User: Here are a target and a starting nanobody.

The target, a DUF503 domain-containing protein from Bacillota, or possibly one domain of it: MVVGVCRLQLRLPETFSLKDKRRIIKSLQDKIKARFNLSVAEVAFQEEKDLSELALAAVGTARDPVHRMFMKSLELVENDGRGEVLGVEVEWR

The starting binder: QVQLVESGGGLVQPGGSLRLSCAASGSIFDVLSQGWYRQAPGKQRELVAHITSNGFTNYADSVKGRFTISRDNAKNTVYLQMNSLKPEDTAVYYCNEKRFDFDISSDSDNLLYTSWGQGTQVTVSS

Folding the sequences together gives this model.
């Protein structure tokens, strides 16, 4: 049994308001949850209009299937394009 | 290690066109996305255009309809076609490339690798 946690660090355009950022971040979370069996939350920069950190988490029998879900979620965020991915960190427990 | 070299900048009159090129050396098999950014004096760097490995494109609102990002995978080169240029497009233009590390056996603090070019100047003035 493995537990994976993936943290995505995002930058939003400076022309966005905090309200716009929150709407985009919620939309990204909903898109990820709709495609994958992942727990998703914004875990940092909640009051910053131009930054966000999303955490994705899953339990699995092996690292490969969980890691593939993280990779596909990253691709989903990149294809969406409203947020710039600055960093991706993965931890296993 | 990826190295990025921008070219094609210069001085152009309003309404003119330029085509920027970003040549990459290194591996393209891990590429997640490539983008063009710009930074005007006294301002923060901003996204201009972005293309993913799957071919999805995104543009800043200020350049939609005027700029086109494209990629030639055979040449490992990303292009930015800039039409109907305006004085407010004056900036240093940077390209970047993002790659994701596929090695699932390592615990890593950051699996996203971003490479930046040195930039090319675009000046739009009469």
């Amino acid at each position: 049994m493995v537990v994976g946690v993936c943290r995505l660090q995002l930058r939003l355009p400076e022309t966005f308001s905090l309200k716009d950022k929150r709407r985009i971040i919620k939309s990204l979370q909903d898109k990820i949850k709709a495609r994958f069996n992942l727990s998703v939350a914004e875990v940092a920069f909640q009051e910053e209009k131009d930054l966000s950190e999303l955490a994705l988490a899953a339990v699995g029998t092996a690292r490969d299937p969980v890691h593939r879900m993280f990779m596909k979620s990253l691709e989903l965020v990149e294809n969406d394009g409203r947020g710039e991915v600055l960093g991706v960190e993965v931890e296993w427990r | 290690q990826v190295q990025l070299v921008e070219s094609g900048g210069g001085l152009v009159q309003p309404g003119g066109s330029l085509r920027l090129s970003c040549a990459a050396s290194g591996s393209i098999f891990d590429v997640l996305s490539q983008g063009w950014y710009r930074q005007a004096p006294g301002k923060q760097r901003e996204l201009v255009a972005h293309i993913t490995s799957n071919g999805f494109t995104n543009y800043a609102d200020s350049v939609k309809g005027r700029f086109t990002i494209s990629r030639d995978n055979a040449k490992n080169t990303v292009y930015l076609q800039m039409n109907s240029l305006k004085p407010e497009d004056t900036a240093v233009y940077y390209c970047n490339e993002k790659r994701f590390d596929f090695d699932i056996s390592s615990d890593s603090d950051n699996l996203l690798y971003t490479s930046w070019g040195q930039g090319t100047q675009v000046t739009v003035s009469s």

How does the binder sit?

Model: All structures and binding changes here are computed predictions, not laboratory measurements. Numbering runs sequentially along each chain, without an antibody scheme.

The binder covers a target helix and the strand beside it. Binder S33, H50 and K98 surround target E78 with hydrogen bonds and a salt bridge, while CDR2 rests on target N79. The long CDR3 lies over target H67, M71 and L74, forms a salt bridge from its D107 to target R63, and pairs its backbone with the strand at target V88. Each mutant is compared with the template, the best design so far.

User: Tell me plainly whether D109->Y helps or harms binding.

Model: It is predicted to harm it. Binder D109, in CDR3, only grazes target V88 and E89. With tyrosine there, the binder has no reliable placement, so no new contacts are available to explain the loss.

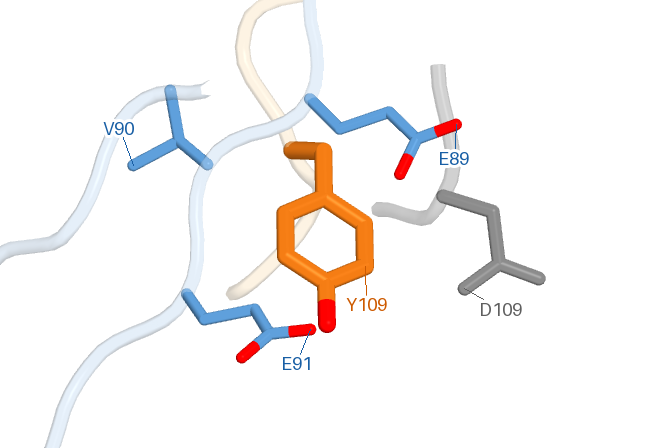
D109->Y overlaid on the template's pose near target E89, V90 and E91, with the old side chain gray, the new one orange and target residues blue. The close-ups each come from a single predicted structure, whose polar contacts are dashed; the text follows the consensus of the predictions, so the two can differ.

User: Does the binder attach better after L32->K + N96->R?

Model: No, it is expected to attach less well. L32 in CDR1 rests on target L74, E75 and E78, while binder N96 has no steady contact. The mutant's pose is uncertain. Lysine may sacrifice useful hydrophobic packing despite the nearby acids, but either substitution could be responsible.

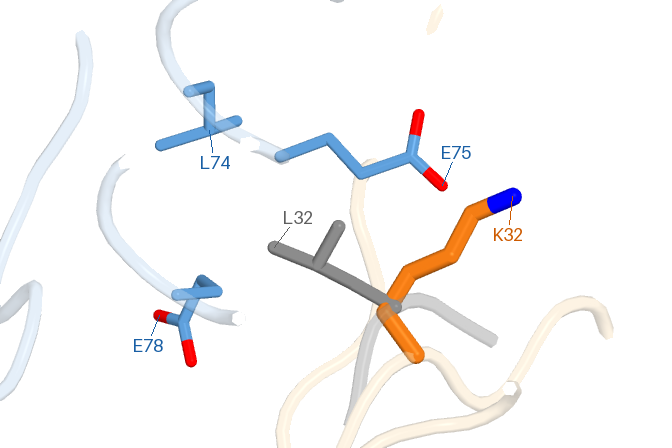
L32->K beside target L74, E75 and E78.

User: What is the effect of I104->Q + L112->F?

Model: Neutral, as modelled. In CDR3, I104 lies against target R63, D64 and H67; glutamine keeps only H67, adding a hydrogen bond to it. F112 covers much the same stretch of target strand as leucine, minus L86, and binder L111 loses its backbone bond to target V88. Gains and losses may cancel, and the template stays.

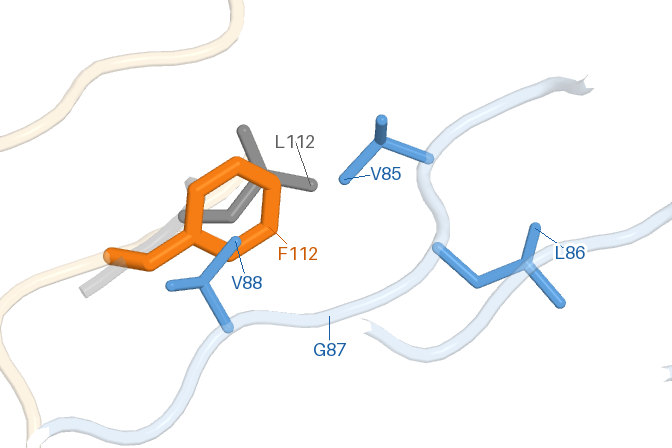
L112->F against target V85, L86, G87 and V88.

User: Does S33->Y + N110->Y help or harm?

Model: It harms predicted binding. S33 in CDR1 hydrogen-bonds to target E78, and N110 in CDR3 to the backbone of target V88. With both replaced by bulky rings, no dependable pose emerges, and this pair cannot show which matters.

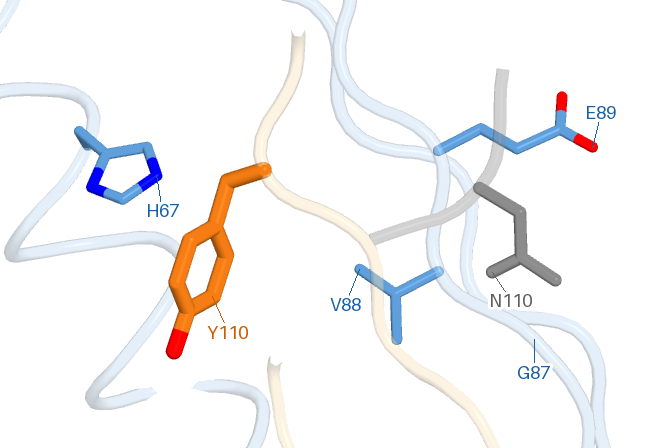
N110->Y overlaid on the template's pose near target H67, G87, V88 and E89.

User: Is attachment any better with S33->Y alone?

Model: No, it is predicted to be weaker, again without a settled pose. This substitution is therefore enough to do damage. Tyrosine also has a hydroxyl, but probably holds it too far out to replace serine's bond to target E78.

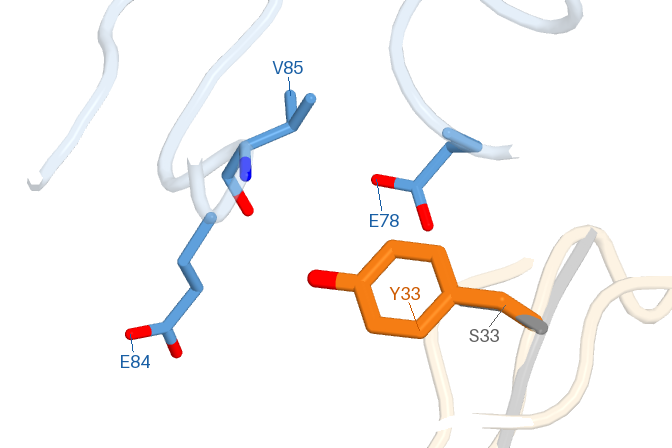
S33->Y overlaid on the template's pose near target E78, E84 and V85.

User: What is the effect of F100->Y + L111->M?

Model: Positive, by prediction, and this mutant becomes the template. Both positions are in CDR3. F100 touches target M71, L74 and V88; tyrosine keeps M71 and L74 and hydrogen-bonds to target H67. M111 retains leucine's backbone bond to target V88 and contact with V90, and also packs against V88. Binder F102 gains contact with target H67, while binder N110 loses its hydrogen bond. A hydroxyl and a flexible hydrophobic chain plausibly suit this partly polar surface, though neither can be credited alone.

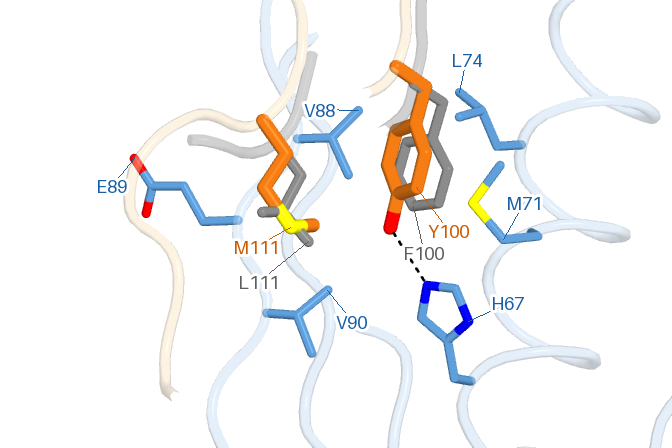
F100->Y + L111->M among target H67, M71, L74, V88, E89 and V90.

User: Plainly, does S106->E help or harm?

Model: It harms, in the prediction. Serine and glutamate at this CDR3 position both merely brush target R63 and W92, so the new charge finds no salt bridge. Binder framework residue Y37 loses its packing against target E84, but the local contacts do not explain the drop.

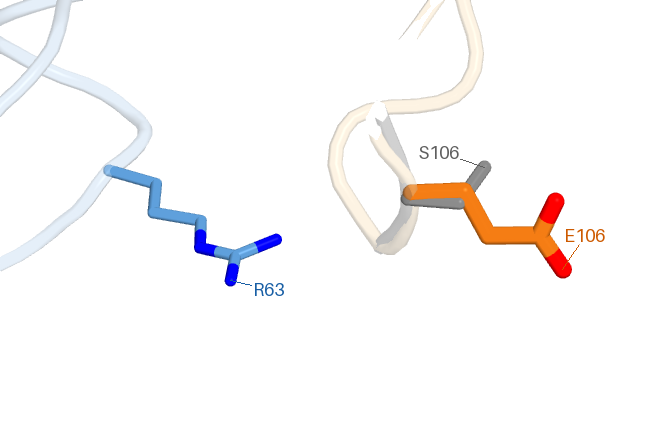
S106->E near target R63.

User: Does the binder hold on better after F56->T?

Model: No, the modelled hold is about as before, and the template is unchanged. Threonine rests on target N79 just as phenylalanine does, which suggests that this CDR2 contact needs no aromatic ring.

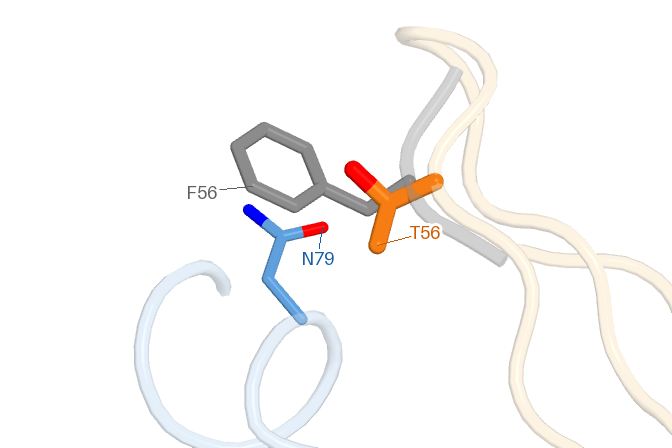
F56->T beside target N79.

User: What effect does T52->Y + I104->H have?

Model: A strongly negative one is predicted. T52 in CDR2 fits against target E78 and N79 and hydrogen-bonds to N79. Binder I104 contacts target R63 and D64. The mutant cannot be placed with confidence. Crowding by tyrosine is plausible, but the histidine may contribute too.

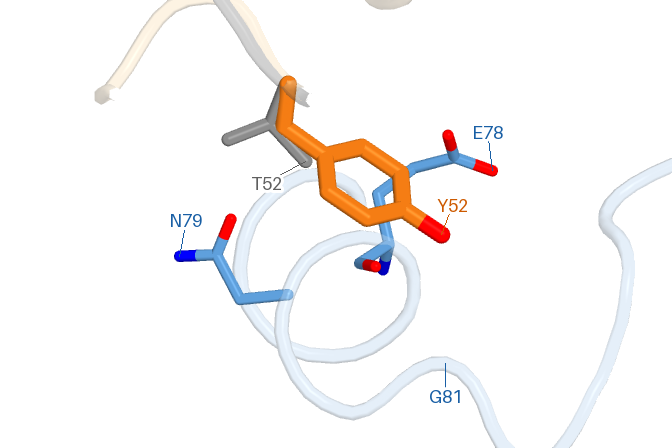
T52->Y overlaid on the template's pose near target E78, N79 and G81.

User: Is S33->T + F56->L a help or a harm?

Model: A large harm to computed binding, leaving no trustworthy pose. Binder S33 bonds to target E78, and binder F56 leans on target N79. Since position 56 tolerates threonine and position 33 rejects tyrosine, I suspect the extra methyl at 33, although the pair does not isolate it.

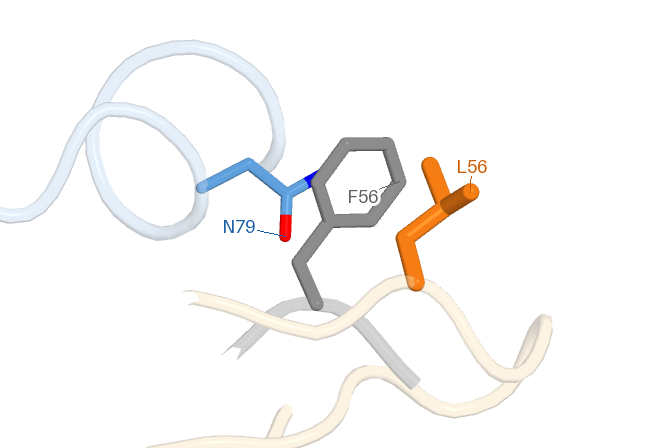
F56->L beside target N79.

User: Does F56->V make the binder attach better?

Model: Yes, it is predicted to attach better, and V56 joins the template. Valine touches target N79 as phenylalanine does, and the backbone of binder R45, in the framework, gains a hydrogen bond to target R11. The local contacts do not reveal why valine outperforms the similarly shaped threonine.

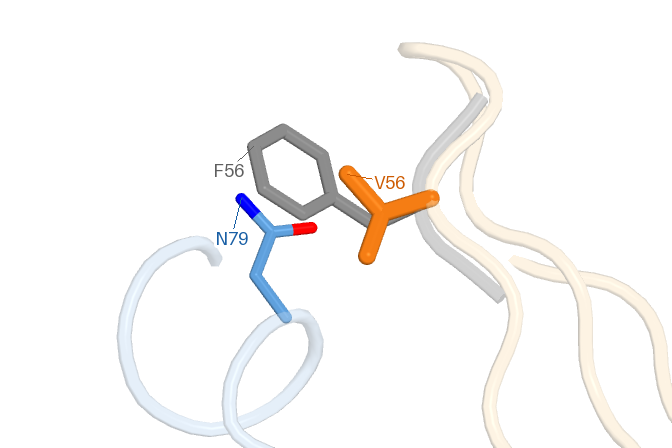
F56->V beside target N79.

User: The effect of L112->G?

Model: Negative, and heavily so in the prediction. Binder L112 lies on target V85, G87 and V88. Glycine removes the side chain and loosens the backbone, and the pose becomes uncertain. As phenylalanine is tolerated in an earlier pair, hydrophobic bulk seems to be what this spot needs.

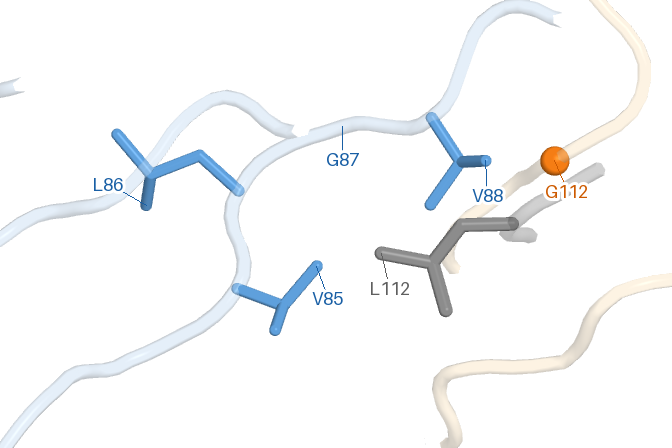
L112->G by target V85, L86, G87 and V88.

User: Does S105->A help or harm?

Model: Neither, really, as computed. Serine at this CDR3 position hardly reaches target R63, while alanine bonds to it through the backbone. The hydroxyl appears dispensable, but the template keeps S105.

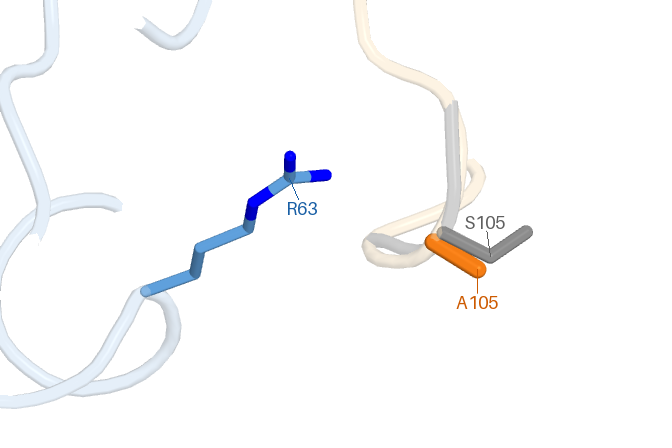
S105->A near target R63.

User: On the current template, is attachment better after D109->Y?

Model: Yes, it is predicted to be far better, and this becomes the template. Binder D109 now pairs its backbone with target V90. Tyrosine keeps that bond, packs against target H67, V90 and W92, and hydrogen-bonds to H67 and W92. Elsewhere, binder D61 meets target E14, binder R45 loses its bond to target R11, and binder L112 leaves target V85 and G87.

The same substitution is harmful in the starting design, which lacks Y100, M111 and V56. The backbone pairing present in this template may be what positions the ring to fit.

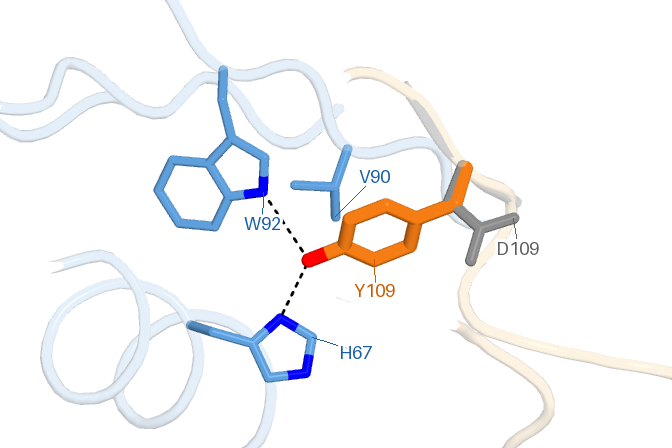
D109->Y among target H67, V90 and W92.

User: What is the effect of Y100->S?

Model: Sharply negative, according to the prediction. Binder Y100 covers target M71 and L74, and with serine there is no convincing pose. Phenylalanine and tyrosine both pack here, so the hydrophobic ring probably matters more than the hydroxyl.

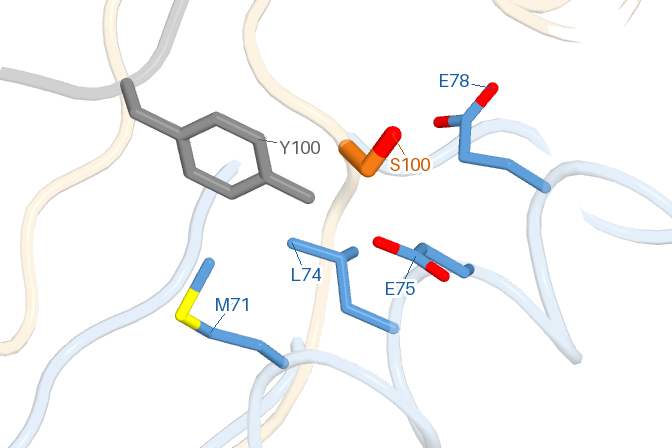
Y100->S overlaid on the template's pose near target M71, L74, E75 and E78.

User: Tell me whether Y109->E helps or harms.

Model: It greatly harms predicted binding. Glutamate preserves the backbone bond to target V90 but loses tyrosine's packing and its hydrogen bonds to target H67 and W92. Binder Y100 picks up H67, without making up the loss. This supports the idea that the gain at 109 comes from the tyrosine side chain.

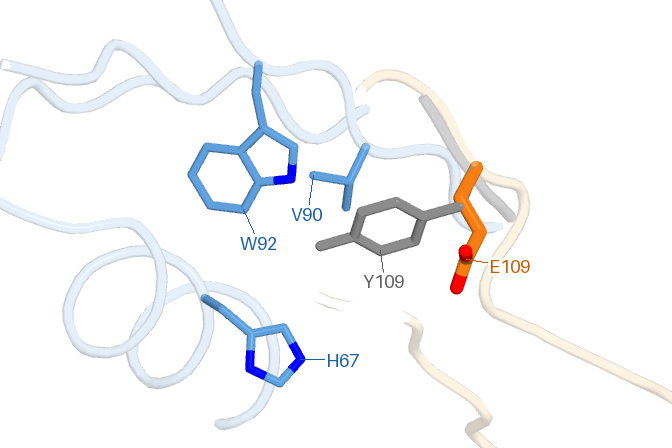
Y109->E among target H67, V90 and W92.

User: Does the binder attach better with S106->G?

Model: No, it is expected to attach about as before, so the template stands. Both residues bond to target R63 through the backbone, which needs no side chain. Binder Y100 gains a hydrogen bond to target E75, while binder Y37 and D61 lose theirs to target E84 and E14.

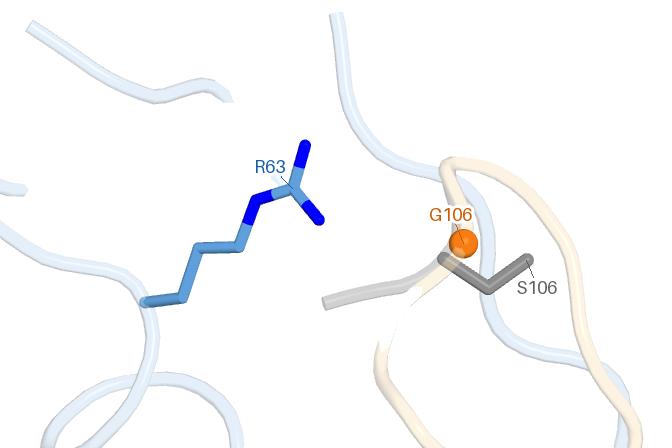
S106->G near target R63.

User: And the effect of S106->E on this template?

Model: Positive, as modelled, and E106 is carried forward. The backbone bond to target R63 remains. Binder L32 loses contact with target E75, and binder D61 loses both a backbone bond and a like-charge approach to target E14. General attraction to target R63 might help, but no salt bridge from E106 appears, and this substitution is harmful before V56 and Y109 are present. The contacts leave the reversal largely unexplained.

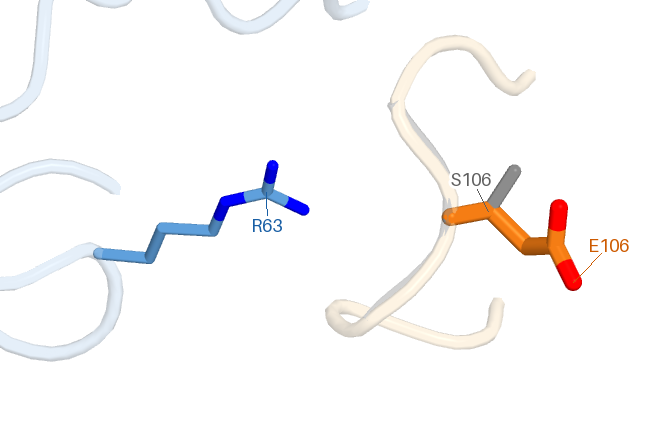
S106->E near target R63.

User: Does V56->Y help or harm?

Model: Neither, in the prediction, so valine stays. Tyrosine also rests on target N79, while binder N58 loses a hydrogen bond to that residue's backbone. Side-chain size shows no simple trend here.

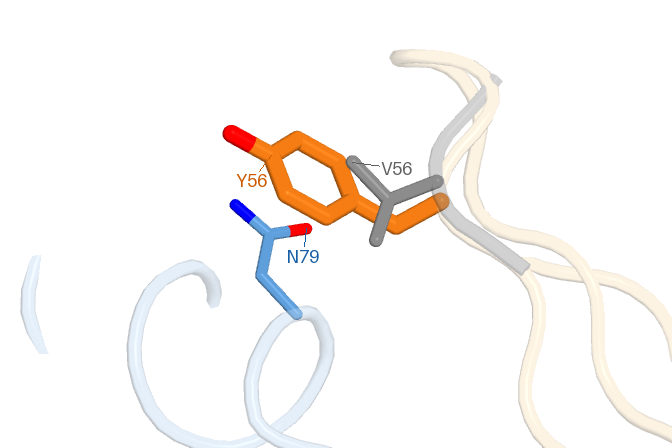
V56->Y beside target N79.

User: Which design is best overall?

Model: The one carrying F56->V + F100->Y + S106->E + D109->Y + L111->M. Its modelled interface is confident, and its predicted binding is far better than the starting design's.

Its sequence: QVQLVESGGGLVQPGGSLRLSCAASGSIFDVLSQGWYRQAPGKQRELVAHITSNGVTNYADSVKGRFTISRDNAKNTVYLQMNSLKPEDTAVYYCNEKRYDFDISEDSYNMLYTSWGQGTQVTVSS

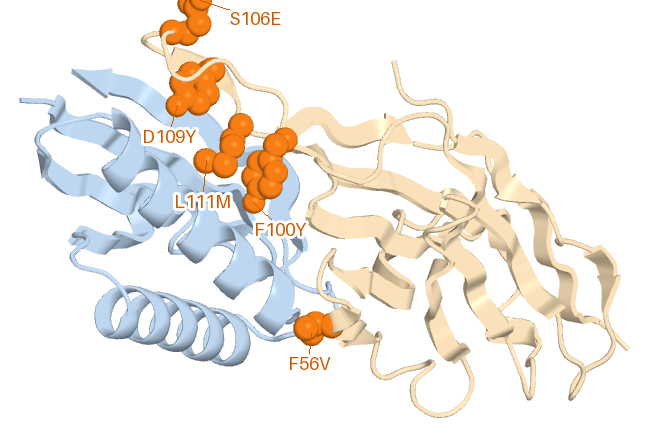
The whole final complex, with the target pale blue, the binder pale orange and side chains that differ from the start as orange spheres.

User: What does this target want from a binder?

Model: The predictions favor a CDR3 that pairs its backbone with the target strand at V88, V90 and W92 and fills the space between strand and helix. That means tyrosine at binder 109 against target H67, V90 and W92, a ring at binder 100 over target M71 and L74, and substantial hydrophobic side chains at binder 111 and 112.

They also favor keeping the polar contacts: binder S33, H50 and K98 around target E78, binder T52 at target N79, and binder D107 at target R63. Of these, only S33 is tested alone. Binder positions 56, 105 and 106 are more permissive, with valine at 56 and glutamate at 106 favored for unclear reasons.

Avoid bulk at binder 33, very small residues at 100 or 112, and an acid in place of Y109. The preferences at 106 and 109 depend on the rest of the binder, so a substitution that loses on one template can be worth revisiting on another.